# Substitutions in an antibody Fv against a Fur family regulator

The target is a Fur family transcriptional regulator from Lentilactobacillus.

Target sequence: MPAAIEQATKVLKENNFKITKQRRAMIEFLVGTATHKFVEVTSIDDFMRKTFPNMSHNTIYRNISEFANLGIVERQVQGDRASVKFQCDFQHEHHHHFICSNCGKVIELKDCPLSPEITSQLAGCEVTGHLFQIYGLCPQCVNLMNN

Starting Fv, numbered sequentially along each chain: VH: EVQLQQSGPELVQPGASVKISCKTSGYSSKLDDIHWVKQSHGKSLEWIGGIWTGIDLVSYKQSFKDKATLTVDKSSSTAYMELNSLTSEDSAVYYCATGEFGYWGQGTLVTVSA VL: DILLTQSPAILSVSPGERVSFSCRASQSVSDNLHWFQQRINGSPRLLIEYASTLASGIPSRFSGSGSGTDFTLTINSVESEDIADYYCQQDFDFPITFGSGTKLEIK

Folding the sequences together gives this model.
């Protein structure tokens, strides 16, 4: 927990962002609630507005968007709903997920799905990233539906 | 030095759609929030909606949810607004803005013929 | 939606005079009230952000004050280039809203 907060703070400092009370509180909330699942942006907004009643919605959304651009959080959009998950390991690129469609629980997949067969189709391309996500119901949500 | 260049004026028929572009240049970091604003002749400014590009979140004023569609092409640093089912009430100048409204496009006049 | 009421609708002043523009919010917006200038045929231009902070490149004759619901934009010595419409804007809550504007005229 403290190491994750300090690593996110380091990323902000390295990109010339000030470590305000507001940014620190947002990081702490994300580390506490979004390390193992995607959390809706509206939930982060609700927390920040309760903690800092004078903070505008526009500023909150902009800060979340900045965290995503810096890799502090991973983004997911499903329909009109945006969610983020805290990046718990800034040094690894194995963000391949199973995502529960009901509760948002995330199971990390350690193996990269990119194969030579797939990457050979991109000859001459500069690949800057990829997204691999499996959607379904986690065991808890499957059990809830089976009673 | 941020510059926003919008596409040129549009003269369109009622019922048609129009897509306005807003290309950003001259800055190294921020298409974080792009906002669109309507100004009808002789009237005040009306926020249509915004897009936060880092999280691909779009928020609309309720009255524009079925009228406007906001998108971004990050590879070309270009934001778009599509207006559908145009009526004479949609005739206006439309602005894009970024940097917490610190930078504005030149405006795009949309005229819906009678 | 937070209503921003600007008064008066028109201000007519002589060059060199001090002028003040009023903006009243229907509920508290803290200091998330911003002021814009729009000259004829021009785009809006940010003057004051967060109630009282002068935006980059804006002449020091412009100033802003207030918090909560009552806000004031002041030009302490009006120049001919200040002929424009002036709008307040809040981004404290969605939807973002603008005031109806005050037109500054030179006598």
């Amino acid at each position: 927990m403290p190491a994750a907060i300090e690593q996110a703070t380091k990323v902000l400092k390295e990109n010339n962002f000030k470590i305000t009370k507001q940014r620190r509180a947002m990081i702490e909330f994300l580390v506490g609630t979004a390390t193992h699942k995607f959390v809706e942006v509206t939930s982060i907004d609700d927390f920040m507005r309760k903690t800092f009643p004078n903070m505008s919605h526009n500023t909150i959304y902009r800060n979340i968007s900045e965290f995503a651009n810096l890799g502090i959080v991973e983004r997911q959009v499903q329909g009109d709903r945006a969610s983020v998950k805290f990046q718990c390991d800034f040094q690894h690129e194995h963000h391949h997920h199973f995502i529960c469609s009901n509760c948002g629980k995330v199971i990390e997949l350690k193996d990269c799905p990119l194969s030579p067969e797939i990457t050979s189709q991109l000859a001459g391309c500069e690949v800057t990233g990829h997204l691999f996500q499996i959607y379904g119901l986690c065991p808890q949500c499957v059990n809830l539906m089976n009673n | 030095e941020v510059q926003l260049q919008q596409s040129g004026p549009e003269l369109v028929q009622p019922g048609a759609s129009v897509k306005i572009s807003c290309k950003t240049s001259g800055y190294s970091s921020k298409l974080d929030d792009i906002h669109w604003v309507k100004q009808s002749h002789g009237k005040s400014l009306e926020w249509i909606g915004g897009i936060w590009t880092g999280i691909d979140l779009v928020s609309y004023k309720q009255s524009f949810k079925d009228k406007a569609t906001l998108t971004v092409d990050k590879s070309s640093s270009t934001a778009y607004m599509e207006l559908n089912s145009l009526t004479s009430e949609d005739s206006a100048v439309y602005y894009c803005a970024t940097g917490e409204f610190g930078y504005w496009g030149q405006g795009t006049l949309v005229t819906v013929s009678a | 939606d937070i209503l921003l009421t600007q008064s008066p609708a028109i201000l007519s002043v002589s060059p060199g005079e001090r002028v003040s523009f009023s903006c009243r919010a229907s509920q508290s917006v803290s200091d998330n009230l911003h002021w814009f200038q729009q000259r004829i045929n021009g785009s809006p231009r940010l003057l004051i952000e967060y109630a009282s902070t002068l935006a980059s490149g804006i002449p020091s004759r412009f100033s802003g004050s207030g918090s909560g619901t009552d806000f004031t934009l002041t030009i302490n010595s009006v120049e001919s280039e200040d002929i424009a419409d002036y709008y307040c804007q809040q981004d404290f809550d969605f939807p973002i809203t603008f005031g109806s504007g005050t037109k500054l005229e030179i006598k």

All structures and effects are computed rather than measured, with each effect drawn from a comparison of predicted interfaces.

## 1. VL F94P

VL F94P has lower predicted affinity than the starting design, which remains the parent. In CDR-L3, VL F94 rests against target H57, N58 and Y61, whereas the mutant cannot be placed reliably on the target. Proline removes the aromatic ring and constrains the backbone, and either change could account for the loss.

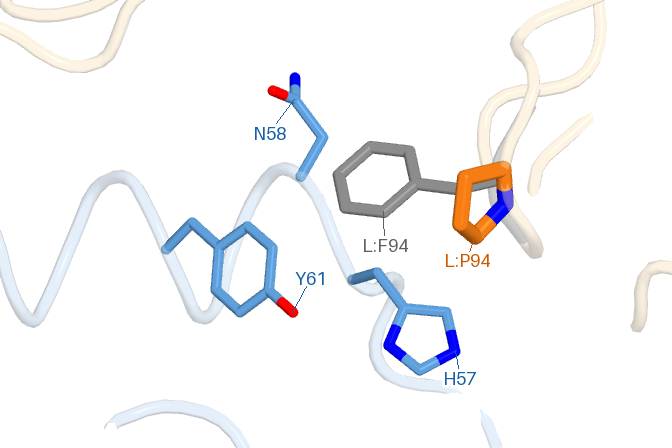
VL F94P is shown beside target H57, N58 and Y61, with the old side chain in gray, the new one in orange and target residues in blue. Each close-up shows one of several predicted models, with close polar atoms joined by dashes; a bond that most other predictions lack is treated as absent in the text.

## 2. VL D93G

The substitution VL D93G also lowers predicted affinity and is not kept. VL D93 forms a salt bridge with target R49 in the parent. The mutant's binding mode is uncertain, but glycine cannot supply that charge pairing and may also loosen the loop.

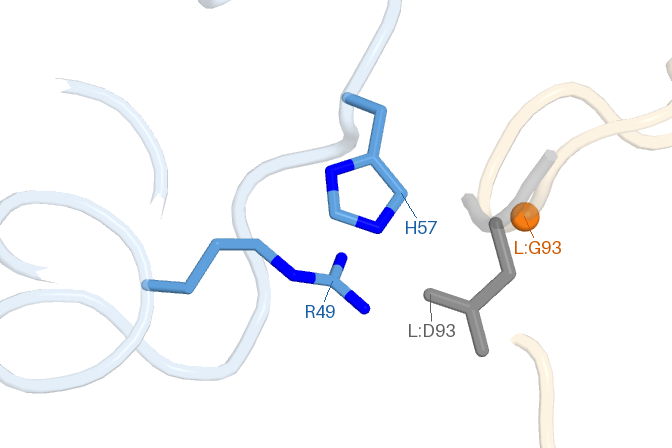
VL D93G is shown with target R49 and H57.

## 3. VL F92Y

With VL F92Y, predicted affinity is higher, and the mutant becomes the parent. VL F92 lies against target R49, N54, M55 and S56, while its backbone hydrogen-bonds to target R49 and the H57 backbone. Tyrosine preserves all of this and adds hydrogen bonds to target R49 and the P53 backbone. The gain probably comes from its hydroxyl, which can reach polar partners without displacing the ring.

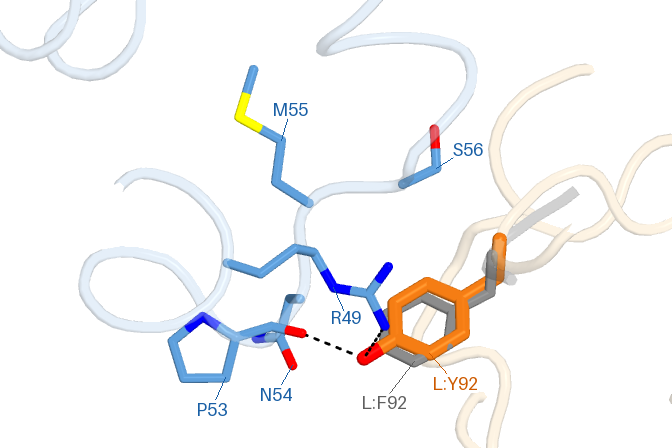
VL F92Y is shown among target R49, P53, N54, M55 and S56.

## 4. VH G54A

Predicted affinity is much lower for VH G54A, and the parent is retained. The backbone of VH G54, in CDR-H2, hydrogen-bonds to target S65, but alanine yields no dependable model of the complex. So large an effect from a methyl group suggests either very little room beside the target helix or a loop conformation that requires glycine.

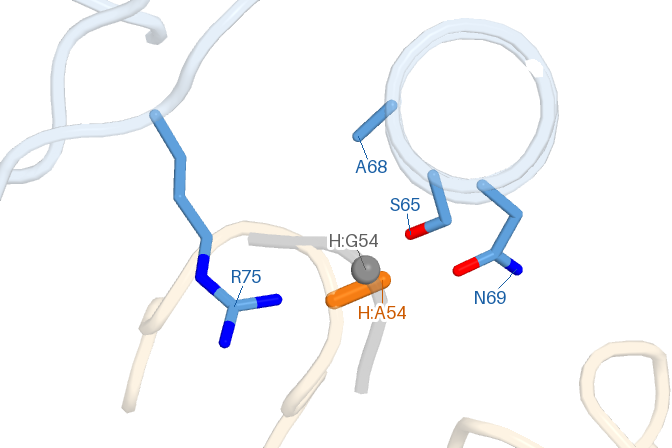
VH G54A is shown near target S65, A68, N69 and R75.

## 5. VL F94Y

VL F94Y gives much lower predicted affinity and is discarded. The parent's phenylalanine contacts target H57, N58 and Y61, and the mutant has no well-defined bound arrangement for comparison. The added hydroxyl may be crowded or buried without a partner, so a change that helps at VL 92 does not transfer to VL 94.

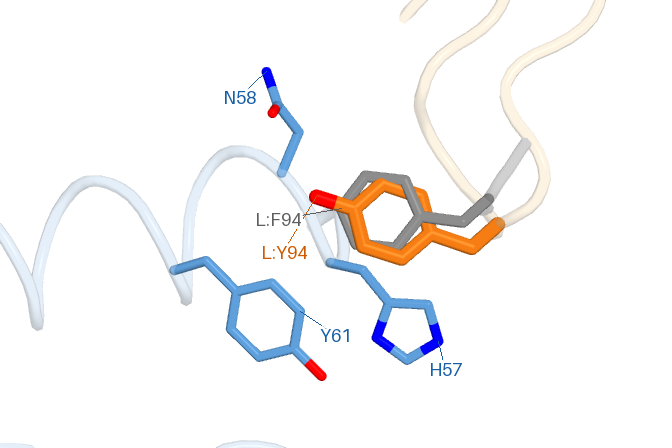
VL F94Y is shown with target H57, N58 and Y61.

## 6. VH G54R

For VH G54R, predicted affinity is far lower than the parent's, so glycine stays. The mutant complex is too uncertain to show whether the backbone hydrogen bond to target S65 survives. Because small, neutral alanine is also poorly tolerated, the loss of glycine is a likelier cause than arginine's charge.

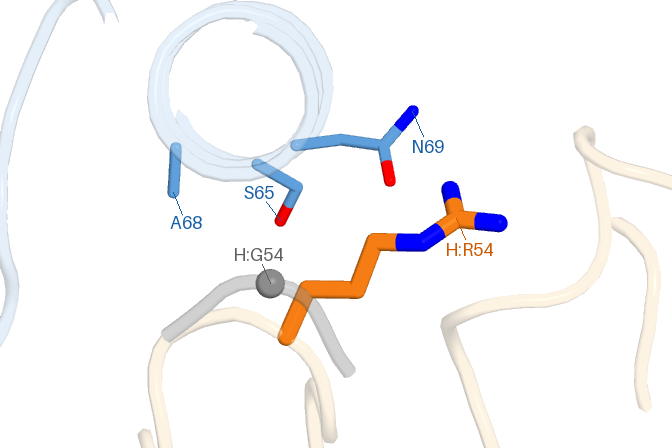
VH G54R is shown beside target S65, A68 and N69.

## 7. VH G54Q/E100Y

The double mutant VH G54Q/E100Y has much lower predicted affinity and is not carried forward. In the parent, VH G54 hydrogen-bonds to target S65, and VH E100 in CDR-H3 lies against target R62 and forms a salt bridge with it. No reliable placement emerges for the mutant. Tyrosine cannot keep the salt bridge, but replacing the glycine could explain the result alone, so the cost of VH E100Y is unresolved.

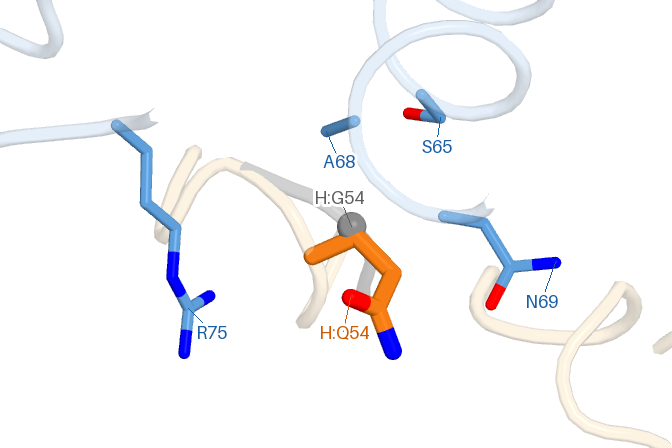
VH G54Q is shown with target S65, A68, N69 and R75.

## 8. VH I55L/VL Y50R

Together, VH I55L/VL Y50R give higher predicted affinity, and both substitutions enter the parent. Like isoleucine, VH L55 sits against target V41, I64 and S65, a largely nonpolar patch, and it gains a backbone hydrogen bond to target S65. In CDR-L2, VL Y50 only grazes target T59 and R62, and VL R50 makes no persistent contact. A better fit of leucine is plausible, but neither substitution is tested alone, so the gain belongs to the pair.

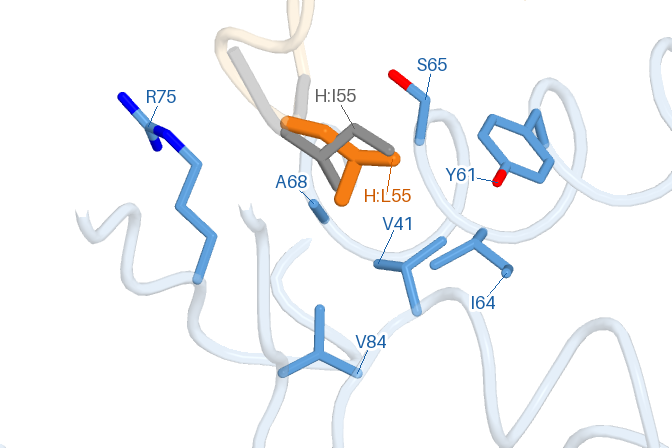
VH I55L is shown among target V41, Y61, I64, S65, A68, R75 and V84.

## 9. VH L55R

Predicted affinity is sharply lower with VH L55R, and leucine is retained. VH L55 covers target V41, I64 and S65, whereas the mutant cannot be positioned with confidence. Arginine would bring a long, charged side chain onto a hydrophobic surface near target R75, which probably disfavors this binding mode.

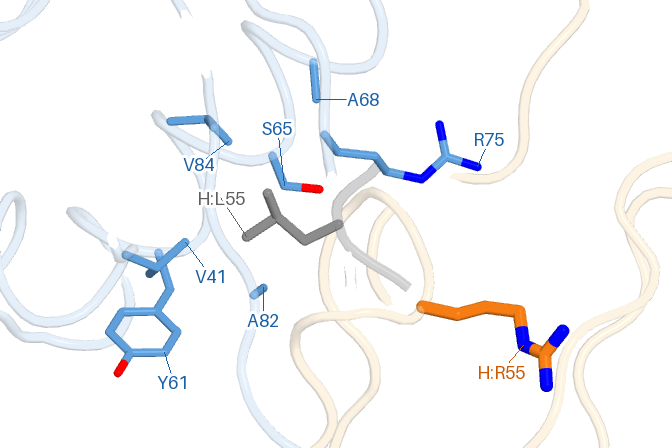
VH L55R is laid onto the parent's pose, with target V41, Y61, S65, A68, R75, A82 and V84.

## 10. VL D91H

VL D91H lowers predicted affinity, leaving the parent unchanged. Histidine still touches target N58 but loses the hydrogen bond that VL D91 makes to it, forming a backbone hydrogen bond to target S56 instead. Elsewhere, packing is lost between VH D56 and target R75 and between VL N32 and target S56. VH D32 also approaches the like-charged target E66. These costs appear to outweigh the gains, which include a hydrogen bond from VH E100 to target T59.

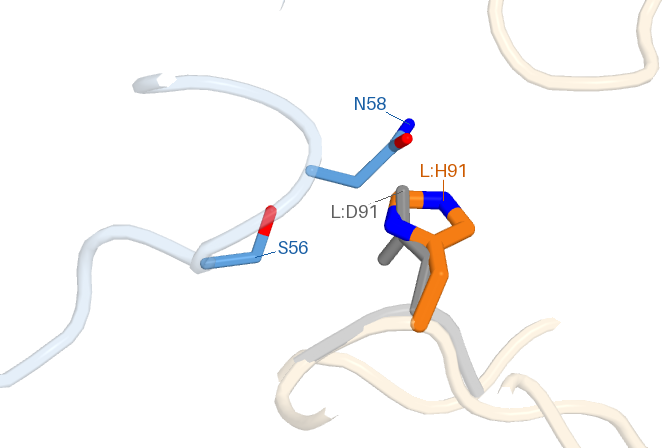
VL D91H is shown with target S56 and N58.

## 11. VL Y92F

The reversion VL Y92F has lower predicted affinity, so tyrosine is kept. Phenylalanine maintains the ring packing and the hydrogen bonds made by its own backbone, but gives up tyrosine's additional bonds to target R49 and the P53 backbone. This mirrors mutant 3 and supports a role for the hydroxyl in the newer parent as well.

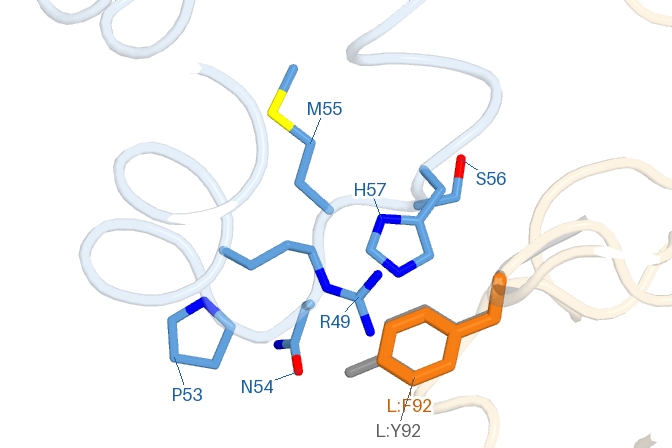
VL Y92F is shown among target R49, P53, N54, M55, S56 and H57.

## 12. VH L57I

With VH L57I, predicted affinity is much lower, and the substitution is dropped. VH L57 in CDR-H2 contacts target Y61 and A82, and isoleucine keeps both while also reaching target V41. The contacts therefore do not explain the loss. Branching closer to the backbone may strain the loop, although this is conjecture.

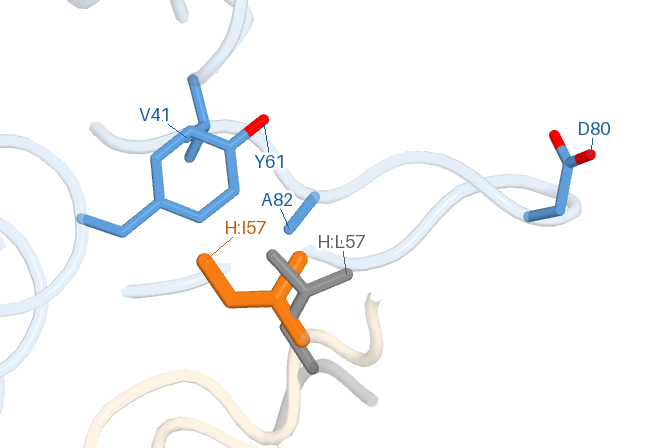
VH L57I is shown near target V41, Y61, D80 and A82.

## 13. VH W52Y

VH W52Y has much higher predicted affinity and becomes the parent. In CDR-H2, VH W52 lies against target Y61 and S65, whereas tyrosine lies against target Y61 and R62 and hydrogen-bonds to target N58.

Nearby, VH D32 gains a salt bridge with target R62, and VH D33 and VH H35 gain hydrogen bonds to target S65 and N58, respectively, although VH D56 loses its packing against target R75. The smaller ring may let CDR-H1 settle against the target helix, spreading the benefit beyond the substituted position.

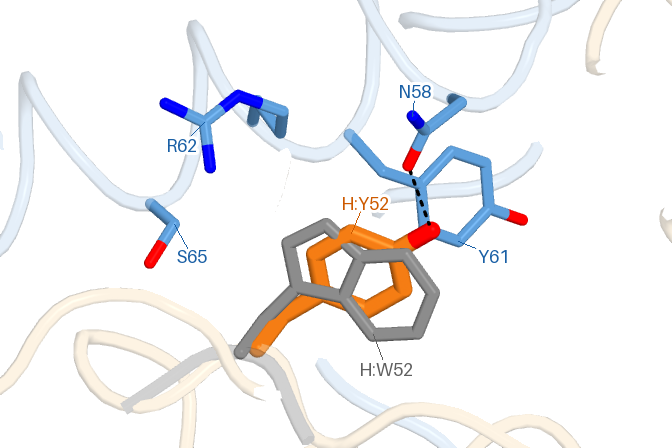
VH W52Y is shown with target N58, Y61, R62 and S65.

## 14. VH Y52S/VL D31Y

Predicted affinity is far lower for VH Y52S/VL D31Y, and neither substitution is kept. VH S52 hydrogen-bonds to target S65 but lacks tyrosine's bond to target N58 and its packing against target Y61 and R62. The salt bridge from VH D33 to target R62 also disappears. In CDR-L1, VL D31 only brushes target N54, and VL Y31 has no stable contact. The contacts point toward loss of the VH ring, but the two effects are not separated.

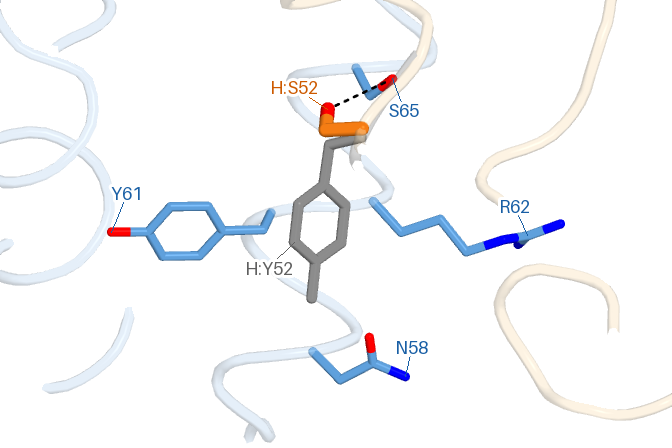
VH Y52S is shown beside target N58, Y61, R62 and S65.

## 15. VH L55M

VH L55M leaves predicted affinity essentially unchanged, and the parent keeps leucine. Methionine covers target V41, I64 and S65 as leucine does, and also touches target Y61 without evident benefit. The patch seems to accept either flexible nonpolar side chain.

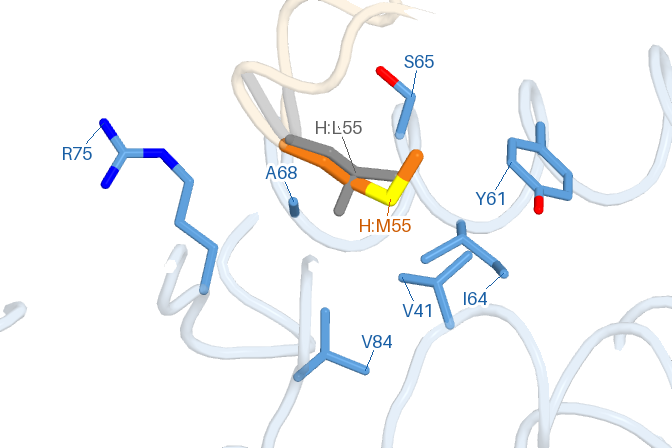
VH L55M is shown among target V41, Y61, I64, S65, A68, R75 and V84.

## Final design and target preferences

The best design is mutant 13, which carries VH W52Y/I55L and VL Y50R/F92Y. Its predicted affinity is much higher than that of the starting design, and its interface is modelled with confidence.

Final sequence: VH: EVQLQQSGPELVQPGASVKISCKTSGYSSKLDDIHWVKQSHGKSLEWIGGIYTGLDLVSYKQSFKDKATLTVDKSSSTAYMELNSLTSEDSAVYYCATGEFGYWGQGTLVTVSA VL: DILLTQSPAILSVSPGERVSFSCRASQSVSDNLHWFQQRINGSPRLLIERASTLASGIPSRFSGSGSGTDFTLTINSVESEDIADYYCQQDYDFPITFGSGTKLEIK

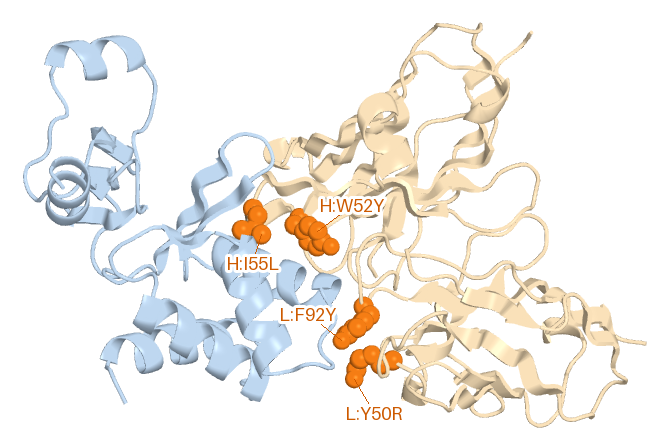
The final complex is shown with the target in pale blue, the binder in pale orange and side chains that differ from the start as orange spheres.

Along the target helix that carries N58, Y61, R62 and S65, the predictions favor aromatic packing surrounded by polar partners. Tyrosine is preferred at VH 52 and phenylalanine at VL 94, and both contact target Y61. VL D91 and VH H35 hydrogen-bond to target N58, while VH D32, D33 and E100 pair with target R62, although those three acids are not tested individually.

Around target R49 and the loop from P53 to S56, the predictions favor tyrosine at VL 92, for its ring and hydroxyl, and aspartate at VL 93, probably for its charge. In CDR-H2 they favor glycine at VH 54, leucine or methionine at VH 55 against target V41 and I64, and leucine at VH 57.

The changes predicted to be worth avoiding are a side chain at VH 54, arginine at VH 55, isoleucine at VH 57, proline or tyrosine at VL 94, and removal of the aspartates at VL 91 and VL 93. Loss of the ring at VH 52 is probably disfavored too. Overall, the predictions favor hydroxyls where the target offers a hydrogen-bonding partner and closely fitted nonpolar side chains on its hydrophobic patches.